# Mutating a nanobody against a Paenibacillus PqqD family protein

The surface this nanobody covers spans the strands and helices of its target, a PqqD family protein from an unclassified Paenibacillus. Aromatic and aliphatic side chains form hydrophobic patches there, interspersed with acidic residues.

Target sequence: MKNKINKHLIVYEEDEEIILLNLVDNKFFALDFISSIFWKQINLEKENKEIVDYISKQFEVTKEQVQKDLEIFLRDLKKSGVIITE

Starting nanobody: QVQLQESGGGLVQPGGSLRLSCAASGDFDSSFVVGWYRQAPGHQRELVAVKRPGWPPTYTESVKGRFTISRDNARKMVYLQMNSLKPEDTAVYYCNAHPGGSGVIDIDKDLYWGQGTQVTVSS

A model of the two together, with the target as the first chain:
Amino acid sequence: MKNKINKHLIVYEEDEEIILLNLVDNKFFALDFISSIFWKQINLEKENKEIVDYISKQFEVTKEQVQKDLEIFLRDLKKSGVIITE
Amino acid sequence: QVQLQESGGGLVQPGGSLRLSCAASGDFDSSFVVGWYRQAPGHQRELVAVKRPGWPPTYTESVKGRFTISRDNARKMVYLQMNSLKPEDTAVYYCNAHPGGSGVIDIDKDLYWGQGTQVTVSS
């Protein structure tokens, strides 16, 4: 499954925080530390499996836990209109 | 609704220790992601430690081995044990929290910060 970022999004990065503004509904979201790392991997257009492997190794978390958290993150980004699934 | 209040800051000599506490009230529970951030004058706020349920704690490199985040869910407390303190640790320390299950946070509804507690390490 490949995720594509909505072109109607403004991204602010300040003070190690990422703030997203969705221009369709003018909603602001913040990404926490771990989700900011997920976000950066998605912006590199990596496949979900590749993201899970990288983060599992970097943070010493099981692939199962990372997969679960990434799926929830992507679901919430999709619900907020930040990403679309091809 | 959640409110967070830090305590335990103060003046300490280099090499000393402090334990910061963050008392949570309201709808705070064990699913929340909790963290500690700090901001020194003239610097951006930076992550110190974060604890996400199901993950080991994450620390910024400059505090690894010296600081420990922990929590007491029954008492709704989050702690930061700070050992081997250095002058560069001088900052206002903030705890924060947001509900678990996602790291996409509606800023107006789900992101909570304390008011901060000053830590000063005199050289």

All structures and binding effects described here are computed, not measured. Each variant is compared with the template, the best design so far. Mutations are always in the binder, whose numbering is sequential rather than by an antibody scheme.

## Arginine 52 to methionine, valine 104 to aspartate

What happens when CDR2 loses a charge and CDR3 gains one?

The variant is far inferior by the score and cannot be placed reliably on the target. In the template, Arg52 forms salt bridges with target Asp32 and Asp69, while Val104 nestles among target Phe29, Leu31, Phe73 and Leu77. Losing the bridges and burying a carboxylate could both be costly.

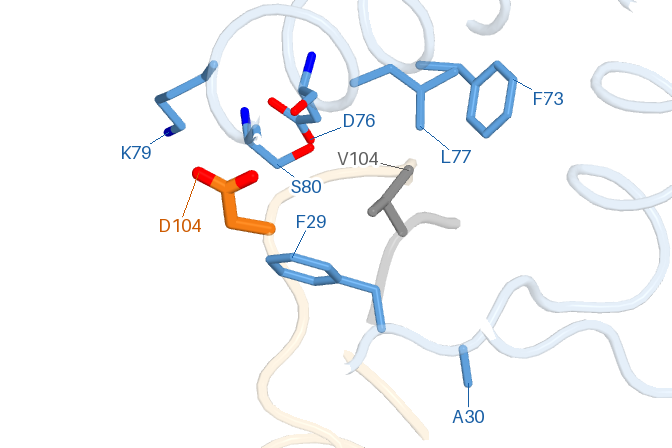
Valine 104 to aspartate, overlaid on the template's pose near target Phe29, Phe73 and Leu77, with the old side chain gray, the new orange and target residues blue. Only one of the repeated predictions is pictured each time, with dashes for its possible hydrogen bonds; some don't hold up in repeat predictions, and the text doesn't count them.

## Proline 56 to leucine, threonine 58 to glutamine

How do two longer CDR2 side chains fare?

They are predicted to be neutral, and the template stays. Position 56 gives up target Val61 and only grazes Phe59, while Gln58 keeps target Phe33 and adds Phe59, perhaps an even trade.

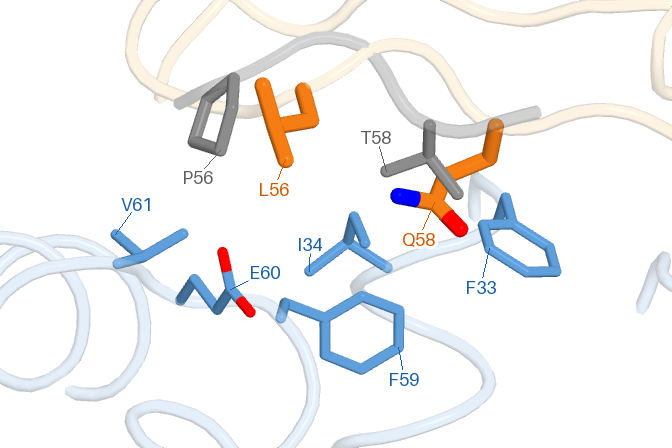
Proline 56 to leucine and threonine 58 to glutamine, beside target Phe33, Phe59 and Val61.

## Tryptophan 55 to tyrosine, leucine 111 to arginine

What comes of a smaller CDR2 ring and a new CDR3 arginine?

The score is about level, so neither is kept. Tyr55 retains the hydrogen bond to target Asp69 but loses Phe38, Ile55, Phe59 and Val66. Position 111, previously without a steady partner, forms a salt bridge with target Glu17, which may compensate.

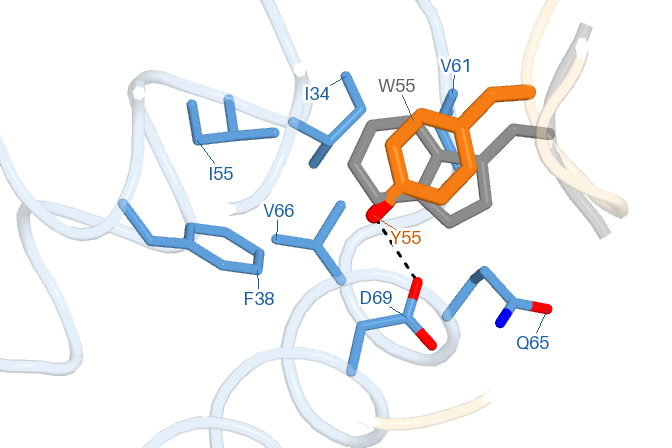
Tryptophan 55 to tyrosine, among target Ile34, Phe38, Ile55 and Asp69.

## Aspartate 106 to leucine

Does it matter whether this CDR3 residue is acidic or hydrophobic?

Predicted binding hardly changes, and aspartate stays. Both side chains lie against target Phe29. Leucine also reaches target Lys27, but binder Gly103 loses its backbone hydrogen bond to target Ser35.

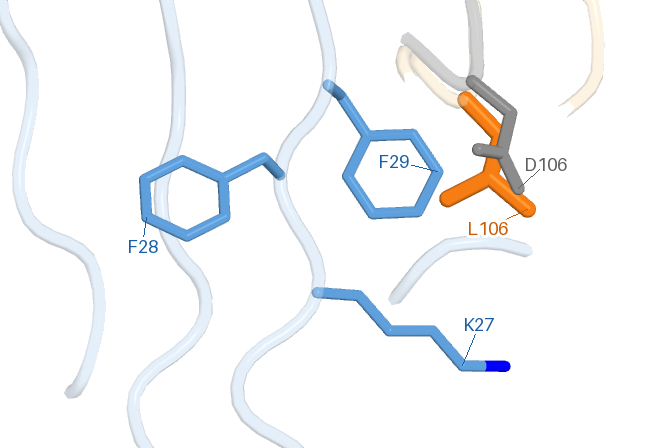
Aspartate 106 to leucine, alongside target Lys27, Phe28 and Phe29.

## Threonine 58 to isoleucine, isoleucine 105 to leucine

What if CDR2 sheds a hydroxyl while CDR3 swaps isomers?

This variant is expected to be a stronger binder and becomes the template. Ile58 adds target Ile34 and Phe59 to the existing Phe33 contact, plausibly suiting that greasy patch better than threonine. Leu105 keeps the backbone hydrogen bond to target Ala30 but no longer touches Asp32. Neither mutation is tested alone, so credit belongs to the pair.

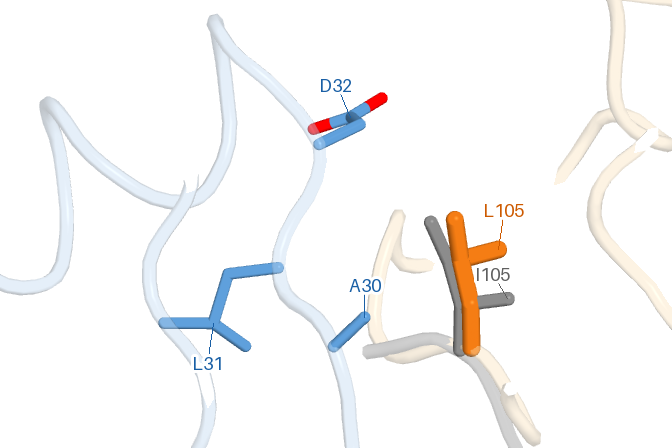
Isoleucine 105 to leucine, next to target Ala30, Leu31 and Asp32.

## Tryptophan 55 to tyrosine

How does this CDR2 mutation behave by itself?

It is predicted to be deleterious and is dropped. The hydrogen bond to target Asp69 survives, but contacts with Phe38, Ile55 and Phe59 vanish, suggesting that the larger indole fills this hydrophobic site better. Arg111 may have masked the cost earlier, though that template was different.

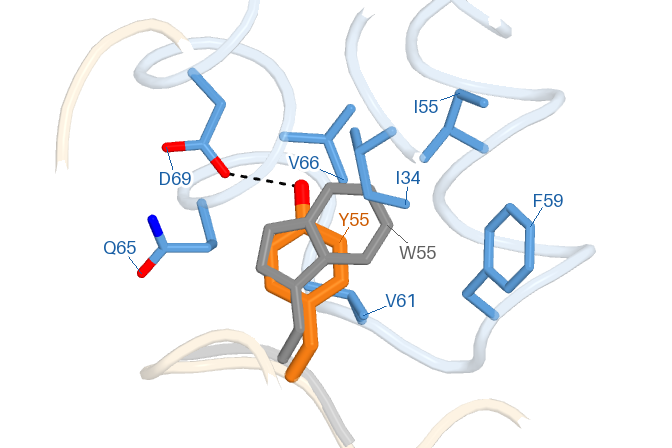
Tryptophan 55 to tyrosine, with target Ile34, Ile55, Phe59 and Asp69.

## Leucine 105 to alanine

What does trimming this CDR3 side chain do?

The result is inferior by the score, so leucine remains. Alanine preserves the backbone hydrogen bond with target Ala30 but loses the packing against that residue. The side chain therefore seems to contribute something beyond the backbone pairing.

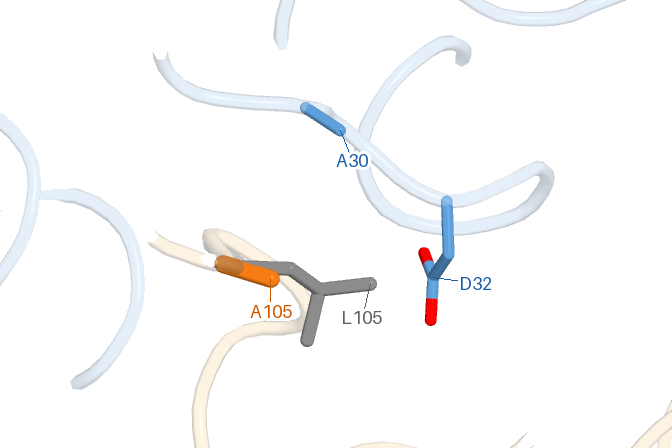
Leucine 105 to alanine, near target Ala30 and Asp32.

## Serine 102 to methionine, leucine 105 to tryptophan

How does CDR3 respond to extra bulk at two positions?

The pair is predicted to be neutral and is not adopted. Met102 trades serine's hydrogen bond to target Asp76 for contacts with Phe38, Asp69 and Phe73, while Trp105 spreads onto target Leu31, Asp32 and Ser35. Binder Gly103 loses its backbone pairing with target Asp32, so rearranged hydrogen bonds may offset the extra packing.

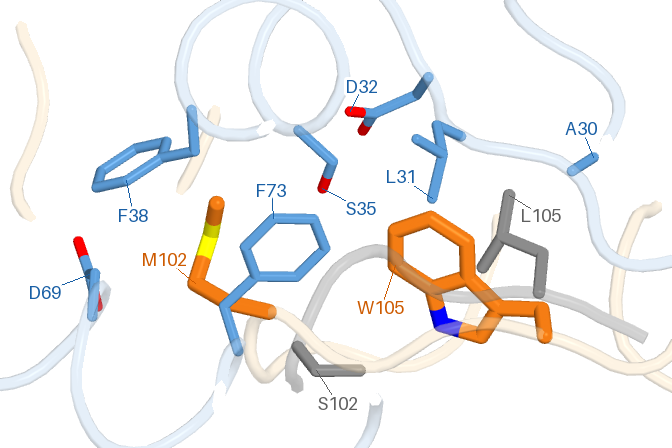
Serine 102 to methionine and leucine 105 to tryptophan, with target Ala30, Asp32, Phe38 and Phe73.

## Glycine 103 to leucine

What follows from giving this CDR3 glycine a side chain?

The mutation is predicted to be beneficial and enters the template. Leu103 gives up glycine's backbone pairing with target Asp32, keeps the hydrogen bond to Ser35 and adds one to Asp76. Its side chain settles against Asp69, Ile72 and Phe73 on a target helix. Covering that largely nonpolar surface probably explains the gain.

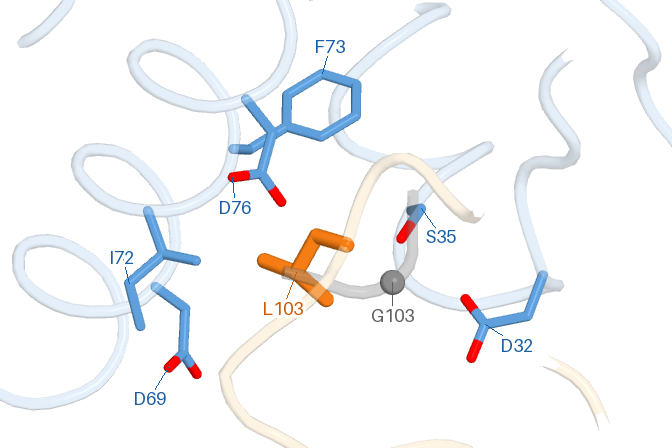
Glycine 103 to leucine, by target Ser35, Ile72, Phe73 and Asp76.

## Proline 56 to phenylalanine, glycine 101 to tryptophan

What is the effect of new aromatic rings in CDR2 and CDR3?

A weaker binder is expected, and both are discarded. Phe56 rests on target Glu60, which proline only brushes, and Trp101 merely retains the backbone hydrogen bond to target Arg75. Neither ring finds a hydrophobic partner, and replacing proline and glycine may disturb the loops.

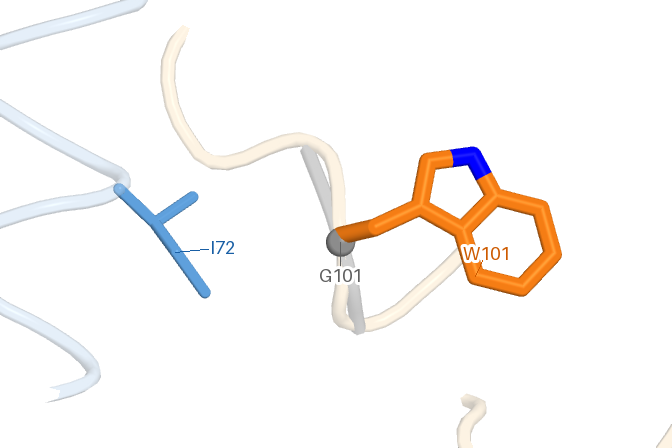
Glycine 101 to tryptophan, shown with target Ile72.

## Arginine 52 to tyrosine, leucine 111 to asparagine

How do uncharged polar residues serve at these CDR2 and CDR3 positions?

Together they are inferior by the score, leaving the template unchanged. Tyr52 hydrogen bonds to target Asp32 and the Ile34 backbone, but arginine's salt bridge to Asp69 is gone. Position 111 remains marginal to the interface. Losing a positive charge on this acidic surface is a likely cause, though not an isolated one.

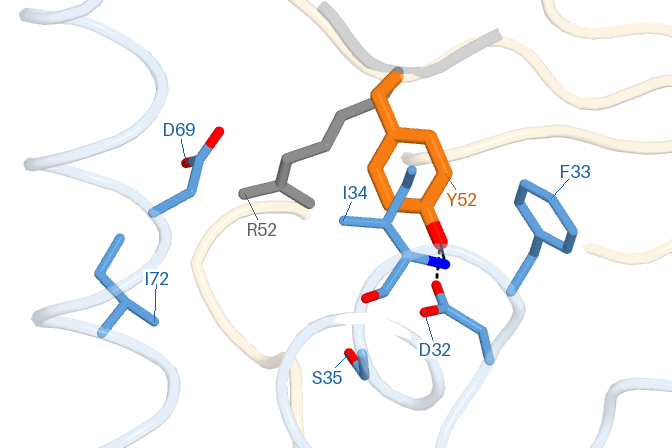
Arginine 52 to tyrosine, amid target Asp32, Ile34 and Asp69.

## Proline 56 to valine, leucine 103 to isoleucine

What does beta branching do at these CDR2 and CDR3 sites?

The combination is predicted to be strongly deleterious and is rejected. The contacts do not explain why: Val56 skims the target much as proline does, and Ile103 keeps leucine's hydrogen bonds and its neighbors on the target helix.

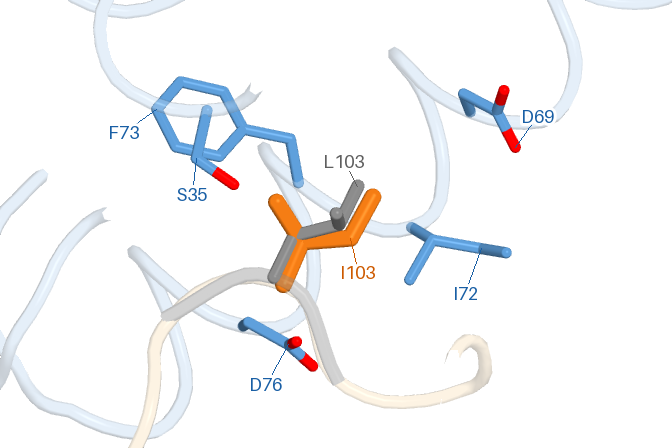
Leucine 103 to isoleucine, facing target Ser35, Ile72 and Phe73.

## Proline 56 to threonine, histidine 98 to glycine

Where do a CDR2 threonine and a CDR3 glycine leave the design?

It is expected to be a weaker binder, so the template stands. Gly98 loses histidine's hydrogen bond to target Asp32, while position 56 stays peripheral. The missing bond, greater loop flexibility or both could be responsible.

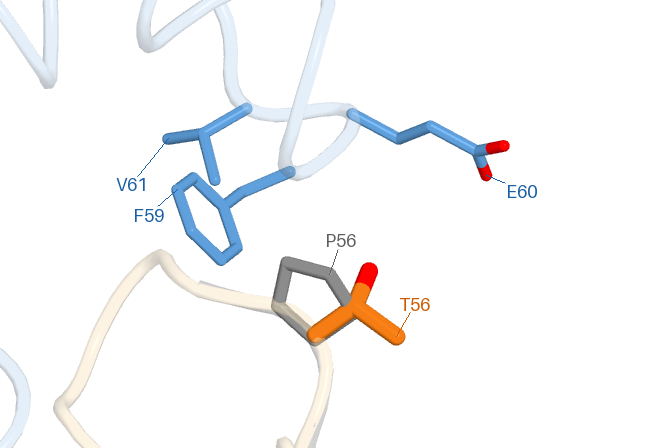
Proline 56 to threonine, near target Phe59, Glu60 and Val61.

## Aspartate 106 to tyrosine

Does an aromatic ring at this CDR3 position change anything?

The variant is comparable by the score and is not retained. Tyr106 leans on target Phe29, which aspartate scarcely reaches in this template. As with leucine, added contact here seems to matter little.

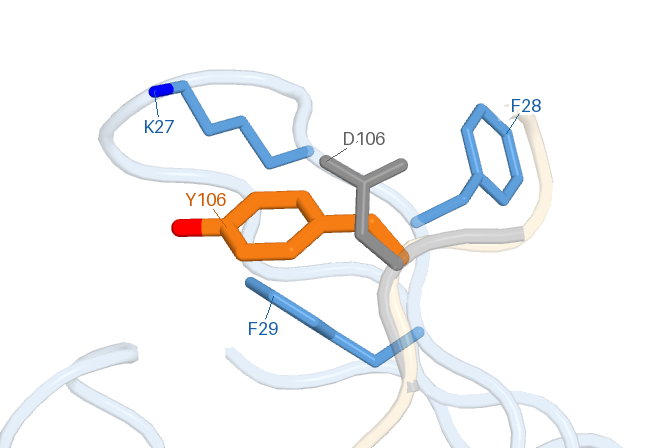
Aspartate 106 to tyrosine, beside target Lys27, Phe28 and Phe29.

## Glycine 100 to tyrosine

And what about a tyrosine earlier in CDR3?

It is predicted to be neutral, and glycine stays. Where Gly100 only grazes target Ile72, tyrosine meets Lys68 and hydrogen bonds to Gln65 and Asp69. Those bonds may simply replace ones made with water.

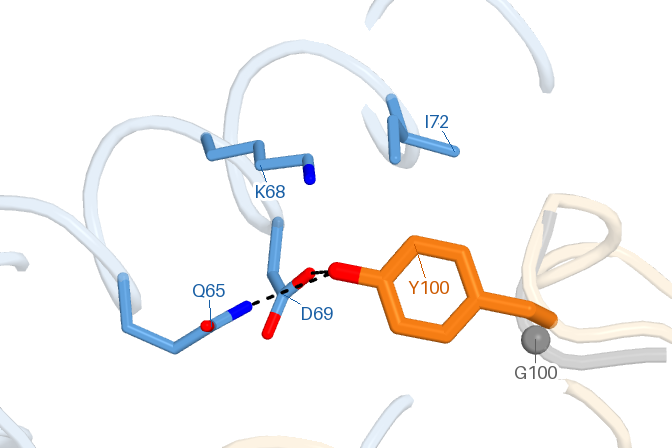
Glycine 100 to tyrosine, with target Gln65, Lys68 and Asp69.

## Leucine 103 to glycine, valine 104 to isoleucine

What happens when one CDR3 residue shrinks and its neighbor grows?

Predicted binding weakens, and neither mutation is kept. Gly103 recovers its backbone pairing with target Asp32 but abandons Asp69, Ile72 and Phe73. Ile104 touches the same residues as valine, without the backbone hydrogen bond to target Asp76. Leucine's earlier benefit alone points to its removal as the likely cost.

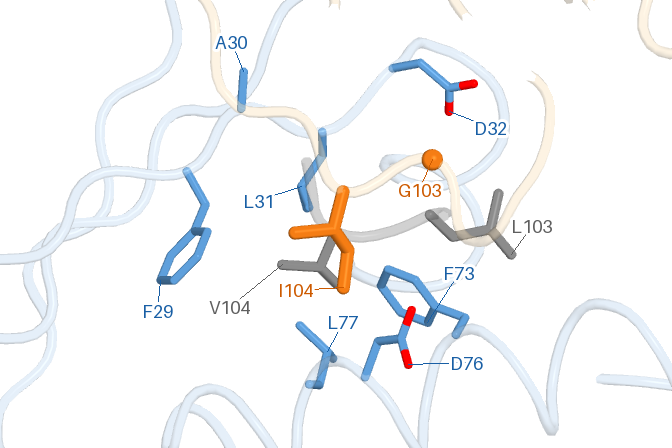
Leucine 103 to glycine and valine 104 to isoleucine, among target Phe29, Asp32, Ile72 and Phe73.

## Isoleucine 107 to valine

How does this CDR3 residue fare with one carbon fewer?

The score is essentially unchanged, and isoleucine remains. Valine loses the close fit against target Phe29 and Ala30, only brushing Phe28 and Ala30, so that packing appears to contribute little.

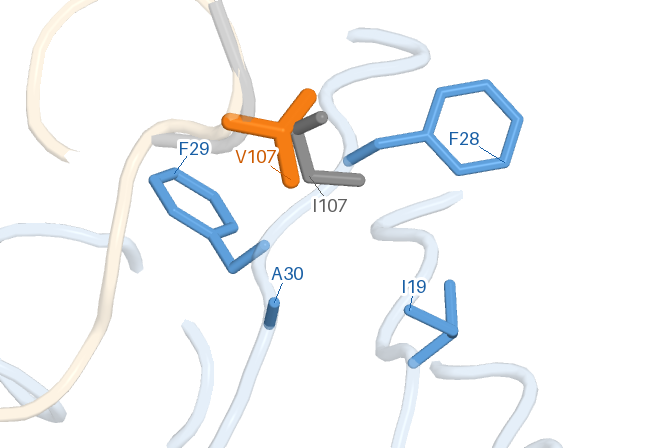
Isoleucine 107 to valine, by target Ile19, Phe28, Phe29 and Ala30.

## Phenylalanine 32 to tyrosine, leucine 105 to isoleucine

What results from adding a CDR1 hydroxyl and restoring a CDR3 isoleucine?

The variant is superior by the score and becomes the template. Local contacts offer no explanation: binder residue 32 has no steady target partner either way, and Ile105 engages target Ala30 as leucine does. Framework Tyr37 gains a hydrogen bond to target Glu17, hinting at an indirect effect that cannot be assigned to either mutation.

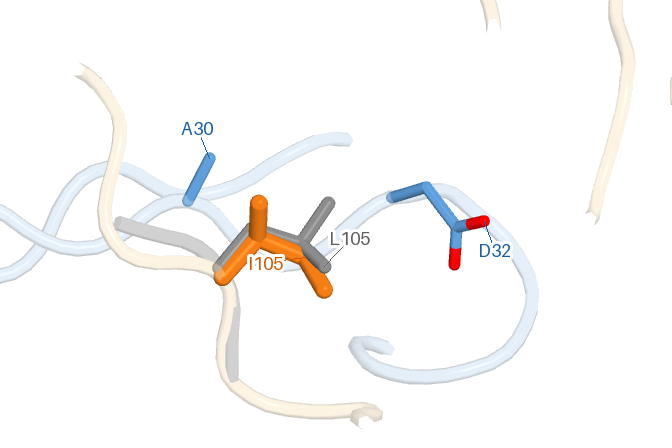
Leucine 105 to isoleucine, next to target Ala30 and Asp32.

## Leucine 103 to proline, aspartate 106 to glutamate

How does CDR3 take a proline and a longer acidic side chain?

A much weaker binder is expected, and the template holds. Pro103 loses the backbone hydrogen bonds to target Ser35 and Asp76, along with contacts to Phe38 and Asp69, while Glu106 still touches target Phe29. Proline, rigid and lacking an amide hydrogen, is the likelier cause, since position 106 tolerates other replacements.

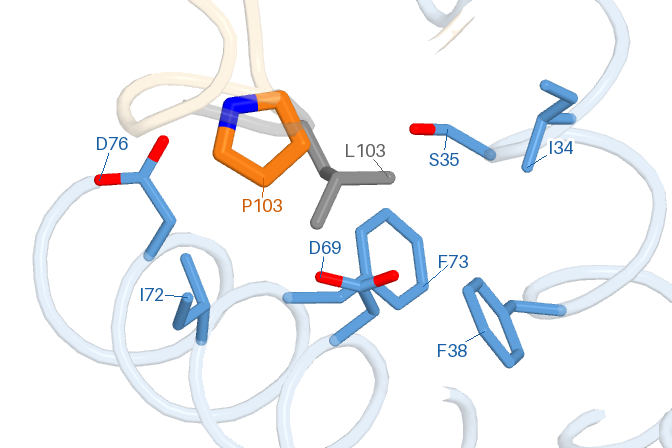
Leucine 103 to proline, with target Ser35, Phe38, Phe73 and Asp76.

## The resulting design and what this target wants

The best design carries phenylalanine 32 to tyrosine, threonine 58 to isoleucine and glycine 103 to leucine. It is far superior to the start by the score, and its interface is predicted with confidence.

Final nanobody: QVQLQESGGGLVQPGGSLRLSCAASGDFDSSYVVGWYRQAPGHQRELVAVKRPGWPPIYTESVKGRFTISRDNARKMVYLQMNSLKPEDTAVYYCNAHPGGSLVIDIDKDLYWGQGTQVTVSS

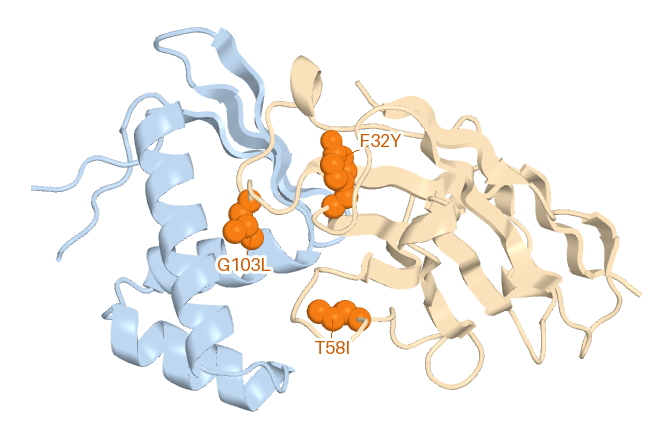
The final complex, with the target pale blue, the binder pale orange and side chains that differ from the start as orange spheres.

The predictions favor hydrophobic coverage of two patches. In CDR2, a large aromatic Trp55 and an aliphatic Ile58 cover the area around target Ile34 and Phe59. In CDR3, Leu103 and Val104 cover the area around target Phe73, with Ile105 supplying both packing and backbone pairing at target Ala30. They also favor retaining partners for the target's acids: a positive Arg52 for Asp69 and a hydrogen-bonding His98 for Asp32.

The same predictions argue against shrinking binder positions 55, 103 or 105. Paired mutations also caution against a charge at 104, proline or isoleucine at 103, and most tested replacements of Pro56. Extra contacts from binder positions 100 and 106 bring no predicted gain, so where a side chain lands appears to matter more than how much it touches.